Mutating a minibinder against a Cdc42 homolog

The target is a gastropod Cdc42 homolog: MAAGKQYTVTCTAVGDGGVGKTCLMLTFLTGKYPESYLPGSMDWHNEFAHVTREPVKFEYEGTSVSLNLVDTVGLDEYQKLREKVCHNTDVYMVCYDVTNPSSLDRVEHHWVPEIRDYSPTAPFLLVGTKTDARNTITKDADPKCRSIPAEEGIRRAEELGAFGYVECSAKSSVGLRRVFESAALAYMDNYVPSDTKKKSCVIS

The starting binder is: QSEEEEKEIERELREVIKELKERMFIVDQYLYVLKDDDDEVLKEQLKSEIEKVRELKEQLKEVIAKIEKLRQ

A model of the two together, with the target as the first chain:
């Protein structure tokens, strides 16, 4: 019988407002990228309704992981609310926008320190979002406008002590499942004894 | 003429929808916490955020009415 190990994991996303944390979760949970802000859809109420807290289930070689996804408000004035939202977090997804270098600087100087204050030992995954928009290294001389390459994201994740680095695009749906699969792996690596660890395939 | 006016109203629409989504998300965060925490300060903050949502819904109705009038 393959149902002997089951884990329920609270997986919380943090990061600046506008980096796409909510969109990442909604697109994965619903299968639909939130539409543009142009008028013409009578279903906009459904896009505003938060997806209920149905856990995301992964199965891997007899192990079942249920991820309870928790989103947070990224604005500084809501820090006290965010602290309460994060109270029971097992794994963090620290999100930044690959097209906005200052959102990665904020990961280092604000978000990682904040989650360490809430949860000193919880693992976190560094997540680079909006990779569909990365392309444009313009002749614009300002380095603060250039997109972050994957190699830099990997290096910063290692420097910050992240479990790993994953990139995604909600708009193109590339990498979405891998983000949540990696969060499940981060949980198992940190909380499950090594003689039970399984590092290969991720269950569809 | 009316093309420029329509583009301005469409920009206003996008901004109102963006703000509405942000406020509804904040309301949801308060509800998530309050289901297990009976804190009167949080309840008052929630009421304040709900009022902002109501104001934005009224703004949305006004912008939609502008678009409908312009397209007649």
């Amino acid at each position: 019988m393959a149902a002997g190990k089951q884990y329920t994991v609270t997986c919380t996303a943090v990061g600046d407002g506008g980096v796409g944390k909510t969109c990442l979760m909604l697109t994965f949970l619903t299968g639909k990228y939130p539409e543009s802000y142009l008028p013409g859809s009578m279903d906009w109420h459904n896009e505003f309704a938060h997806v209920t807290r149905e856990p995301v289930k992964f199965e891997y070689e007899g192990t079942s992981v249920s991820l309870n996804l928790v989103d947070t408000v990224g604005l500084d004035e809501y820090q006290k609310l965010r602290e309460k939202v994060c109270h029971n977090t097992d794994v963090y997804m620290v999100c930044y926008d690959v097209t906005n270098p200052s959102s990665l600087d904020r990961v280092e100087h604000h978000w990682v320190p904040e989650i360490r204050d809430y949860s000193p030992t919880a693992p976190f995954l560094l997540v680079g979002t909006k990779t569909d928009a990365r392309n444009t290294i313009t002749k614009d001389a300002d380095p603060k406008c250039r997109s972050i390459p994957a190699e830099e994201g990997i290096r910063r994740a290692e420097e910050l002590g992240a479990f790993g680095y994953v990139e995604c695009s909600a708009k193109s749906s590339v990498g979405l499942r891998r983000v949540f699969e990696s969060a499940a792996l981060a949980y198992m690596d940190n909380y499950v004894p090594s003689d039970t660890k399984k590092k290969s395939c991720v269950i569809s | 003429q009316s093309e420029e006016e329509e583009k301005e109203i469409e920009r206003e629409l996008r901004e109102v929808i963006k703000e509405l989504k942000e406020r509804m998300f904040i309301v949801d965060q308060y509800l998530y916490v309050l289901k297990d925490d009976d804190d009167e300060v949080l309840k008052e903050q929630l009421k304040s955020e709900i009022e902002k949502v109501r104001e934005l819904k009224e703004q949305l109705k006004e912008v939609i009415a502008k678009i409908e009038k312009l397209r007649q």

All structures and binding effects here come from computation, not experiment.

1. With the starting binder as template, does a variant with R to M at position 14 and F to T at position 25 hold on as well? R14 has no steady contact, while F25 lies against target H50, D71, T72 and V73. No, it is predicted to hold less well. T25 loses H50, and binder Q29 loses its hydrogen bond to the target's D71 backbone. Threonine may be too small and polar here, though neither mutation is tested alone.

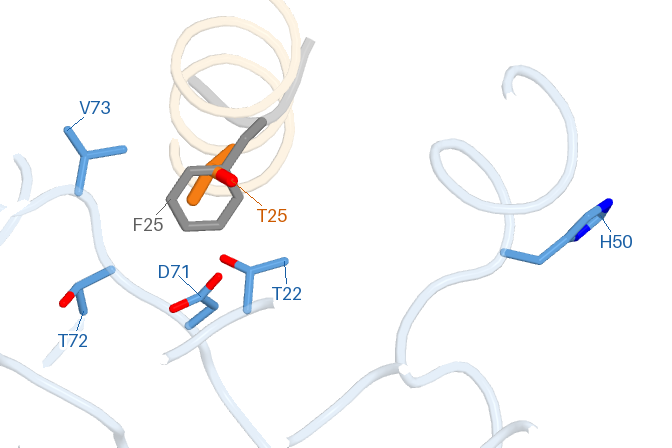
F to T at position 25 near target H50, D71, T72 and V73, with the old side chain gray, the new one orange and target residues blue. Dashes in these pictures mark polar contacts in a single prediction; the discussion ignores those that don't recur across predictions.

2. Would I to Q at position 17, where isoleucine only grazes target Y37, compromise the hold? Unlikely; the predicted hold stays about the same. Q17 makes no steady contact, but there was apparently little to lose.

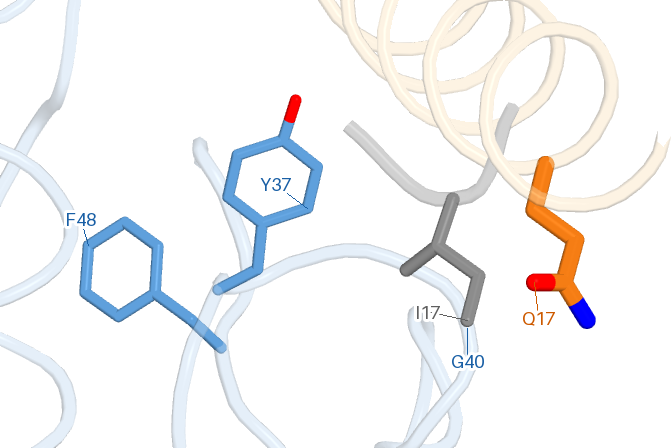
I to Q at position 17, with target Y37, G40 and F48.

3. How does R to H at position 14, with V to L at position 33, rate? R14 lacks a steady partner; V33 rests on target K84 and V85. Harmful, by prediction. H14 stays unengaged and L33 keeps both neighbors, but binder D37 loses its salt bridge to target K84. The larger leucine may displace that lysine.

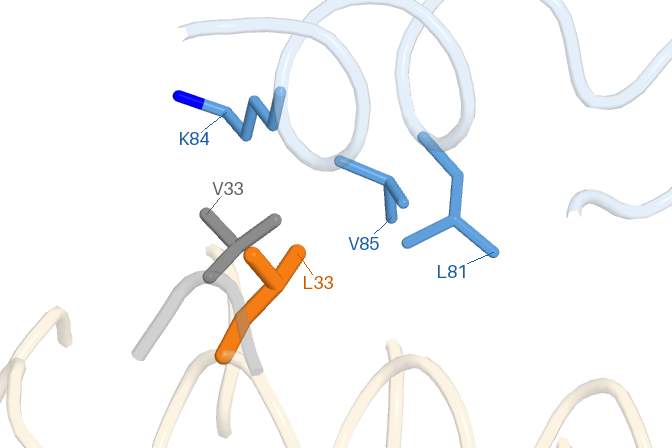
V to L at position 33, with target L81, K84 and V85.

4. Would K to R at position 21, where lysine brushes target Y37, make the binder better? Probably not; predicted binding looks unchanged. R21 meets target S36, S41 and W44 and forms backbone hydrogen bonds with S36 and H45, yet these additions bring no evident benefit.

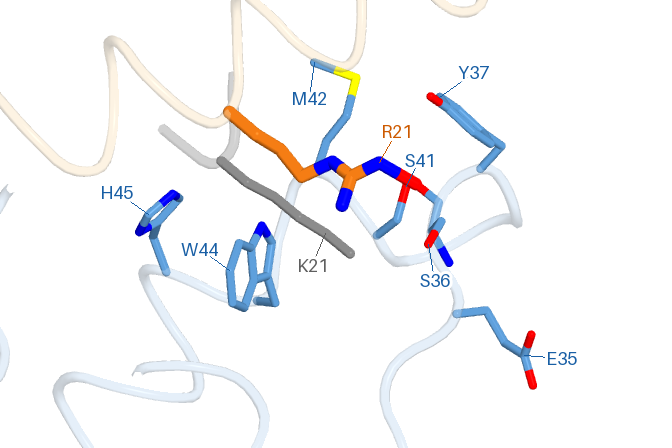
K to R at position 21, with target S36, Y37, S41, W44 and H45.

5. Can I order Y to Q at position 32 with E to V at position 49 without losing binding? Y32 covers target V70 and V85; E49 touches and hydrogen-bonds to target Y78. Yes, binding is expected to hold steady. Q32 disengages, and V49 touches Y78 without the bond. New contacts, including binder Y30 with target Y78, may compensate.

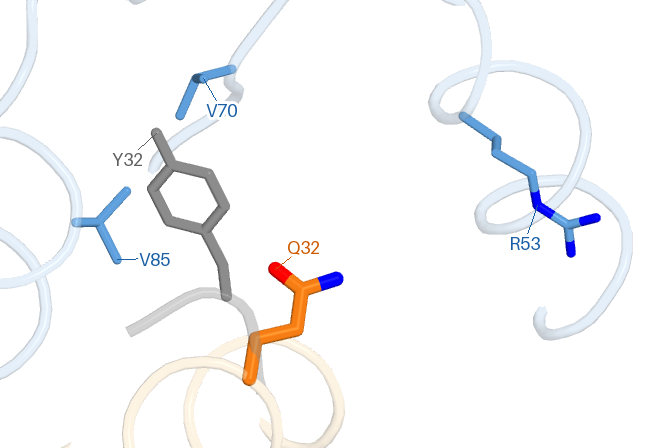
Y to Q at position 32, with target R53, V70 and V85.

6. Does the variant with I to V at position 17, trimming the side chain that skims target Y37, hold on as well? Yes, about as well in the model. V17 meets target W44, and binder K21 gains a salt bridge to target E47, but neither appears to add much.

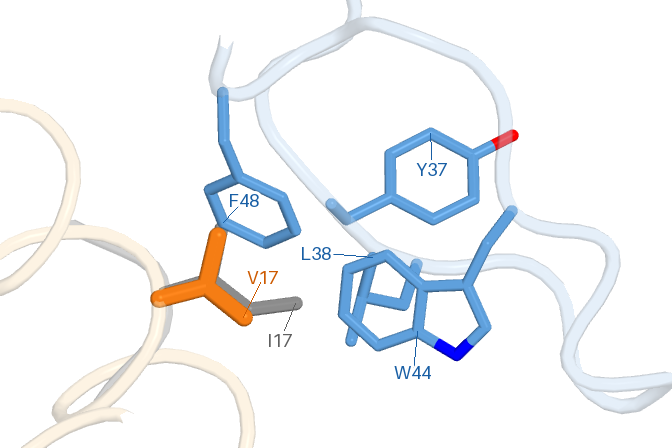
I to V at position 17, with target Y37, L38 and W44.

7. Would L to M at position 13 with K to R at position 21 compromise the hold? L13 has no steady contact, and K21 hardly reaches target Y37. Unlikely; the computed hold is similar. M13 finds target P39 and R21 finds target W44, again suggesting that extra contact here is worth little.

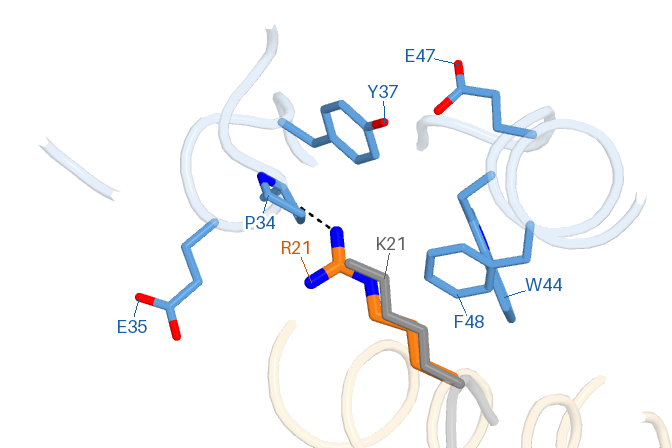
K to R at position 21, with target Y37, W44 and E47.

8. How does R to D at position 23, with L to I at position 42, rate? R23 hydrogen-bonds to target Y78, and L42 leans on target K84. Neutral, by prediction. I42 keeps K84, while D23 lets go of Y78, so that hydrogen bond may be dispensable.

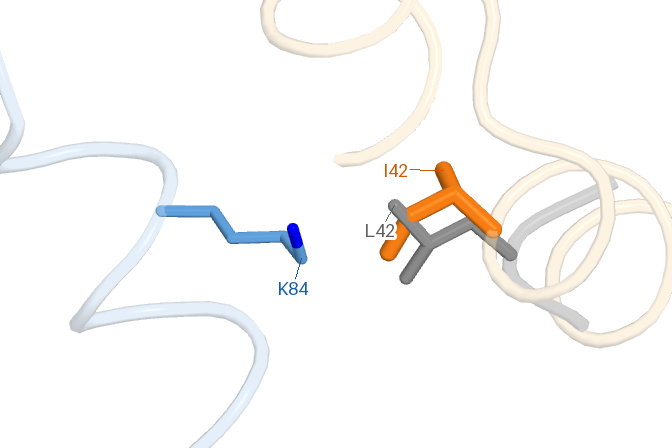
L to I at position 42, with target K84.

9. Would R to M at position 14 with L to K at position 60 make the binder better? Neither original residue touches the target steadily. Probably not; modelled binding looks unchanged. Neither replacement engages the target, which probably explains the tolerance for altered charge.

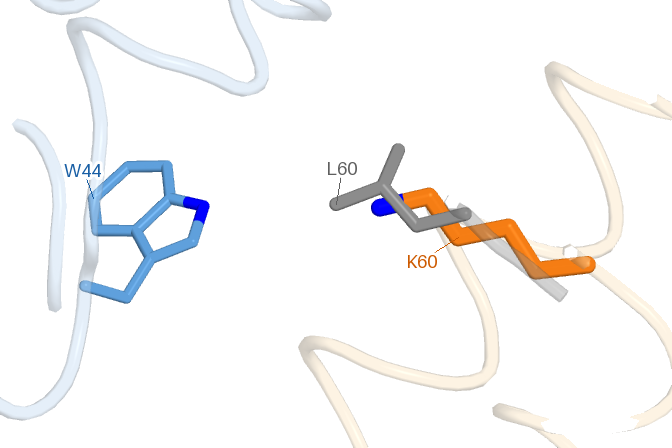
L to K at position 60, with target W44.

10. Can I order Y to L at position 32, replacing the ring against target V70 and V85, without losing binding? Yes, predicted binding holds steady. L32 loses both contacts, but binder M24 gains target M42 and binder Y30 gains target Y78, perhaps offsetting the loss.

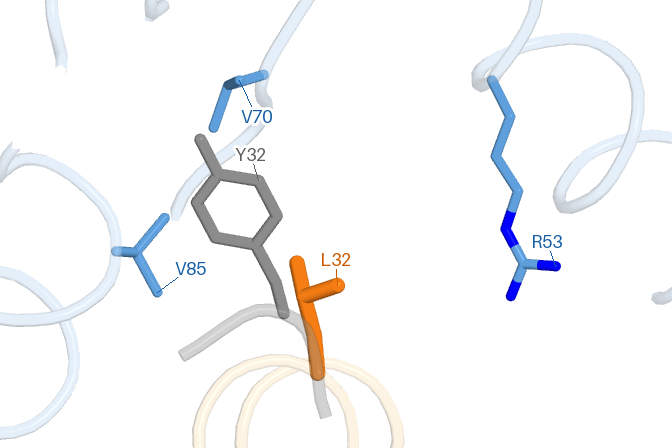
Y to L at position 32, with target R53, V70 and V85.

11. Does a variant with K to R at position 21 and F to L at position 25 hold on as well? K21 grazes target Y37; F25 contacts target H50, D71, T72 and V73. Yes, about as well by prediction. R21 touches target W44 and hydrogen-bonds to the E35 backbone. L25 retains D71 and V73, suggesting that a ring is unnecessary.

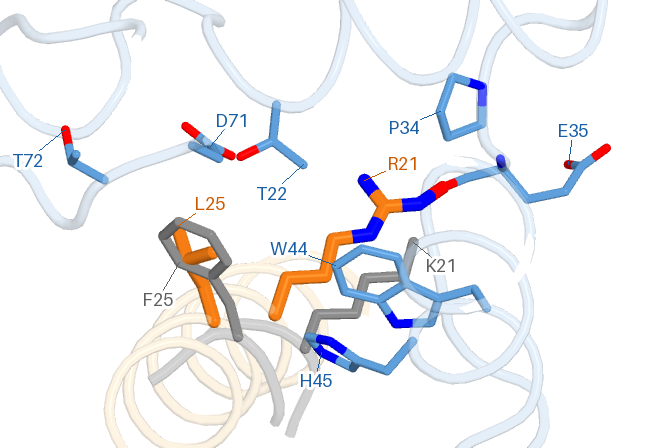
F to L at position 25 and K to R at position 21, with target E35, W44, D71 and T72.

12. Would F to L at position 25 alone, removing that same ring from target H50 and D71 to V73, compromise the hold? Unlikely; the modelled hold stays about level. L25 keeps all but H50, the binder shifts, and its Q29 loses the bond to target D71. The threonine variant had the same contact losses and fared worse, so leucine's greater hydrophobic bulk may matter.

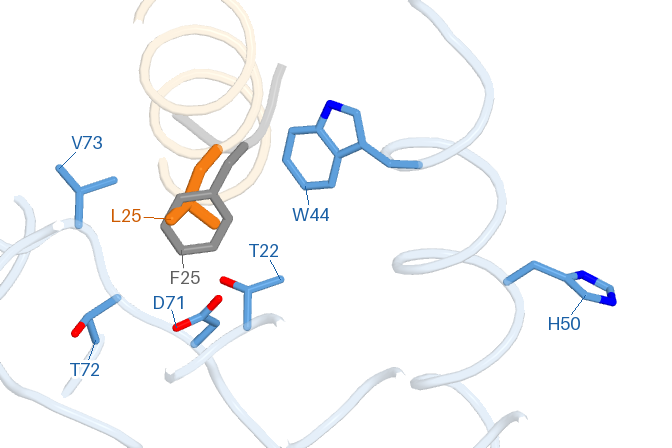
F to L at position 25, with target H50, D71, T72 and V73.

13. How does L to M at position 20, with Y to M at position 30, rate? L20 has no steady partner; Y30 sits against target L81. Harmful, the model suggests. M20 reaches target W44, M30 touches target Y78 and L81, and the binder moves, its L42 trading target K84 for L81. Flexible methionine may seat the helix less well than a ring, though either mutation could be responsible.

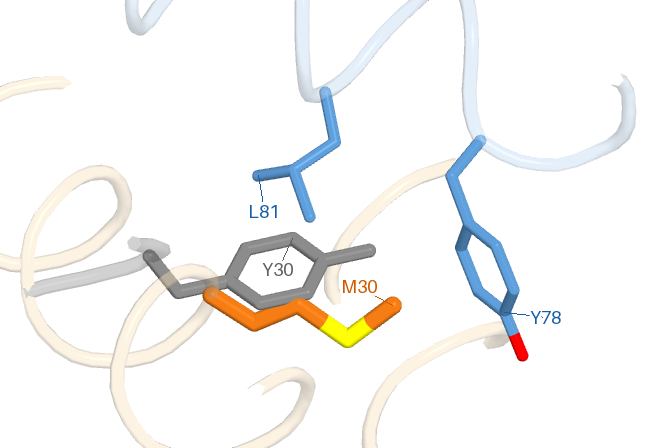
Y to M at position 30, with target Y78 and L81.

14. Would Q to N at position 29 with L to F at position 42 make the binder better? Q29, on the first helix, hydrogen-bonds to the target's D71 backbone and touches T72, V73, L81 and V85; L42, on the second, touches target K84. Probably, yes: predicted binding improves, and this variant becomes the template. The binder resettles, with N29 bonding to the backbones of both D71 and V73 and F42 spanning L81 and K84. Binder E10 also gains target P39, and binder K21 gains target E47. The shorter amide may fit the backbone better while the ring buries more nonpolar surface, but their contributions cannot be separated.

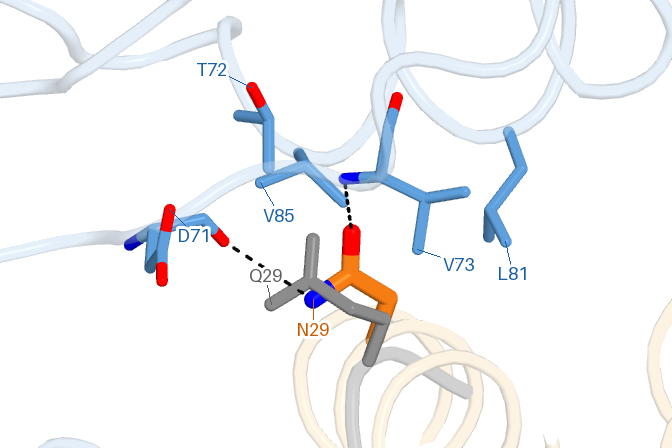
Q to N at position 29, with target D71, T72, V73, L81 and V85.

15. Can I order Y to A at position 30, where tyrosine rests on target L81, without losing binding? No, predicted binding drops sharply. A30 scarcely reaches L81, and the binder shifts, losing its contacts with target P39 and E47. As with methionine, the missing ring may leave the helix poorly braced.

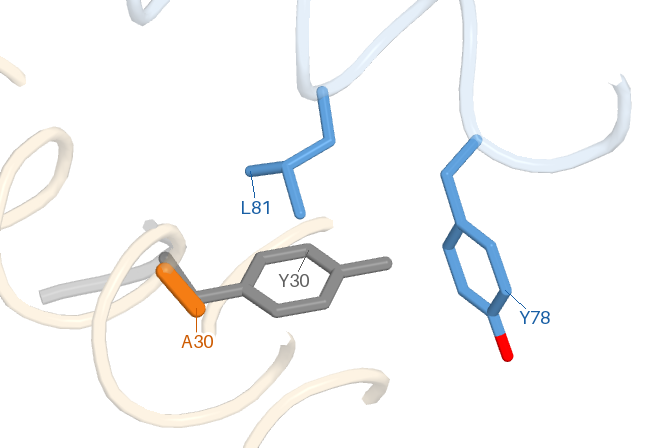
Y to A at position 30, with target Y78 and L81.

16. Does a variant with E to Q at position 10 and F to N at position 42 hold on as well? E10 touches target P39; F42 covers target L81 and K84. No, it is predicted to hold far less well. Q10 disengages, N42 only brushes K84, and the binder moves, losing contacts with target E47 and F48. Replacing a large hydrophobic ring with a small amide is a plausible cause, though it is not isolated.

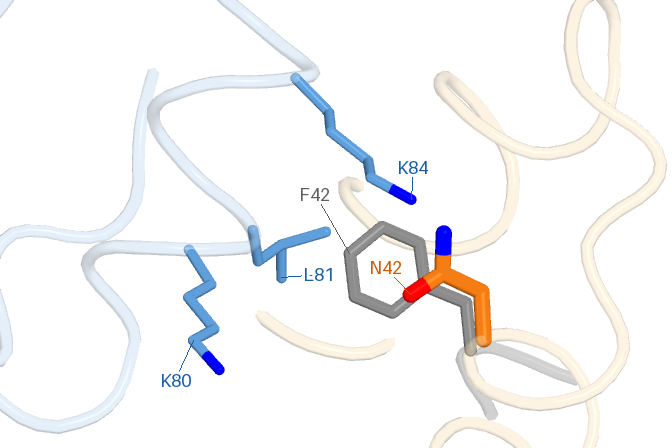
F to N at position 42, with target K80, L81 and K84.

17. Would F to L at position 25 compromise the current template's hold, where F25 contacts target D71, T72 and V73? Unlikely; the predicted hold tightens, and the mutation is kept. L25 has the same partners, while binder E10 and K21 release target P39 and E47, so the contacts do not explain the gain. The mutation was neutral in the starting binder; leucine may better suit the arrangement that comes with N29 and F42.

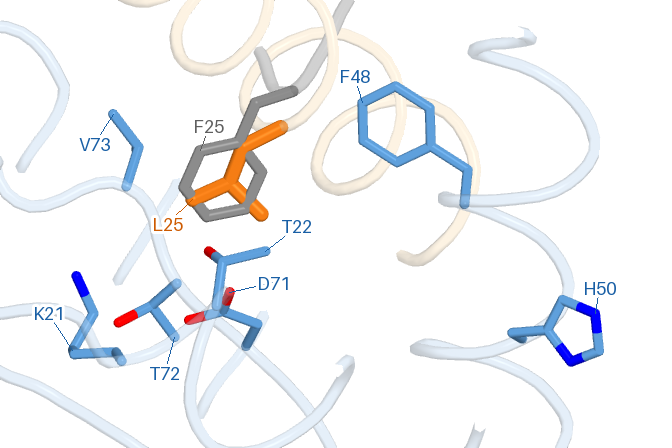
F to L at position 25, with target F48, D71, T72 and V73.

The best design carries F to L at position 25, Q to N at position 29 and L to F at position 42, and is predicted to bind far better than the start: QSEEEEKEIERELREVIKELKERMLIVDNYLYVLKDDDDEVFKEQLKSEIEKVRELKEQLKEVIAKIEKLRQ

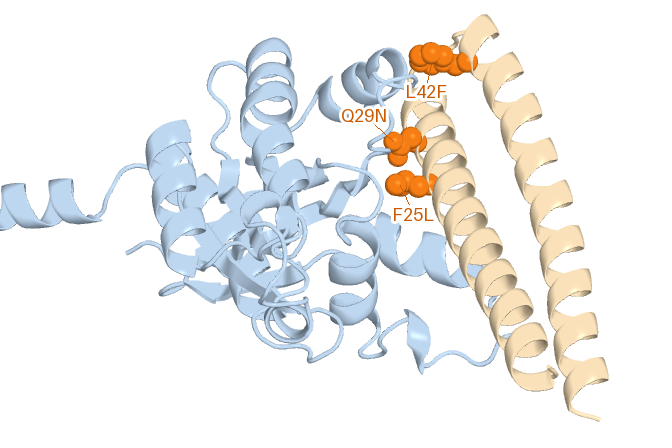
The final complex, with the target pale blue, the binder pale orange and side chains that differ from the start as orange spheres.

The predictions favor a binder centered on target D71 to V73 and on Y78, L81, K84 and V85. Against the first stretch, they favor a short amide at binder position 29 that bonds to the backbone, together with leucine at 25, which helps once N29 and F42 are present. Against target L81, they favor aromatic rings at binder positions 30 and 42. The best design also keeps hydrophobic I26 against target V73 and Y78, compact V33 against K84 and V85, and acidic D37 paired with K84, although positions 26 and 37 are never varied.

The predictions disfavor shrinking binder position 30 and, less certainly because the mutations come in pairs, small polar residues at 25 or 42, methionine at 30 and extra bulk at 33. Binder positions 17, 21, 23, 32 and 49 tolerate the substitutions tried, and added contacts around target S36 to W44 bring no predicted gain on their own.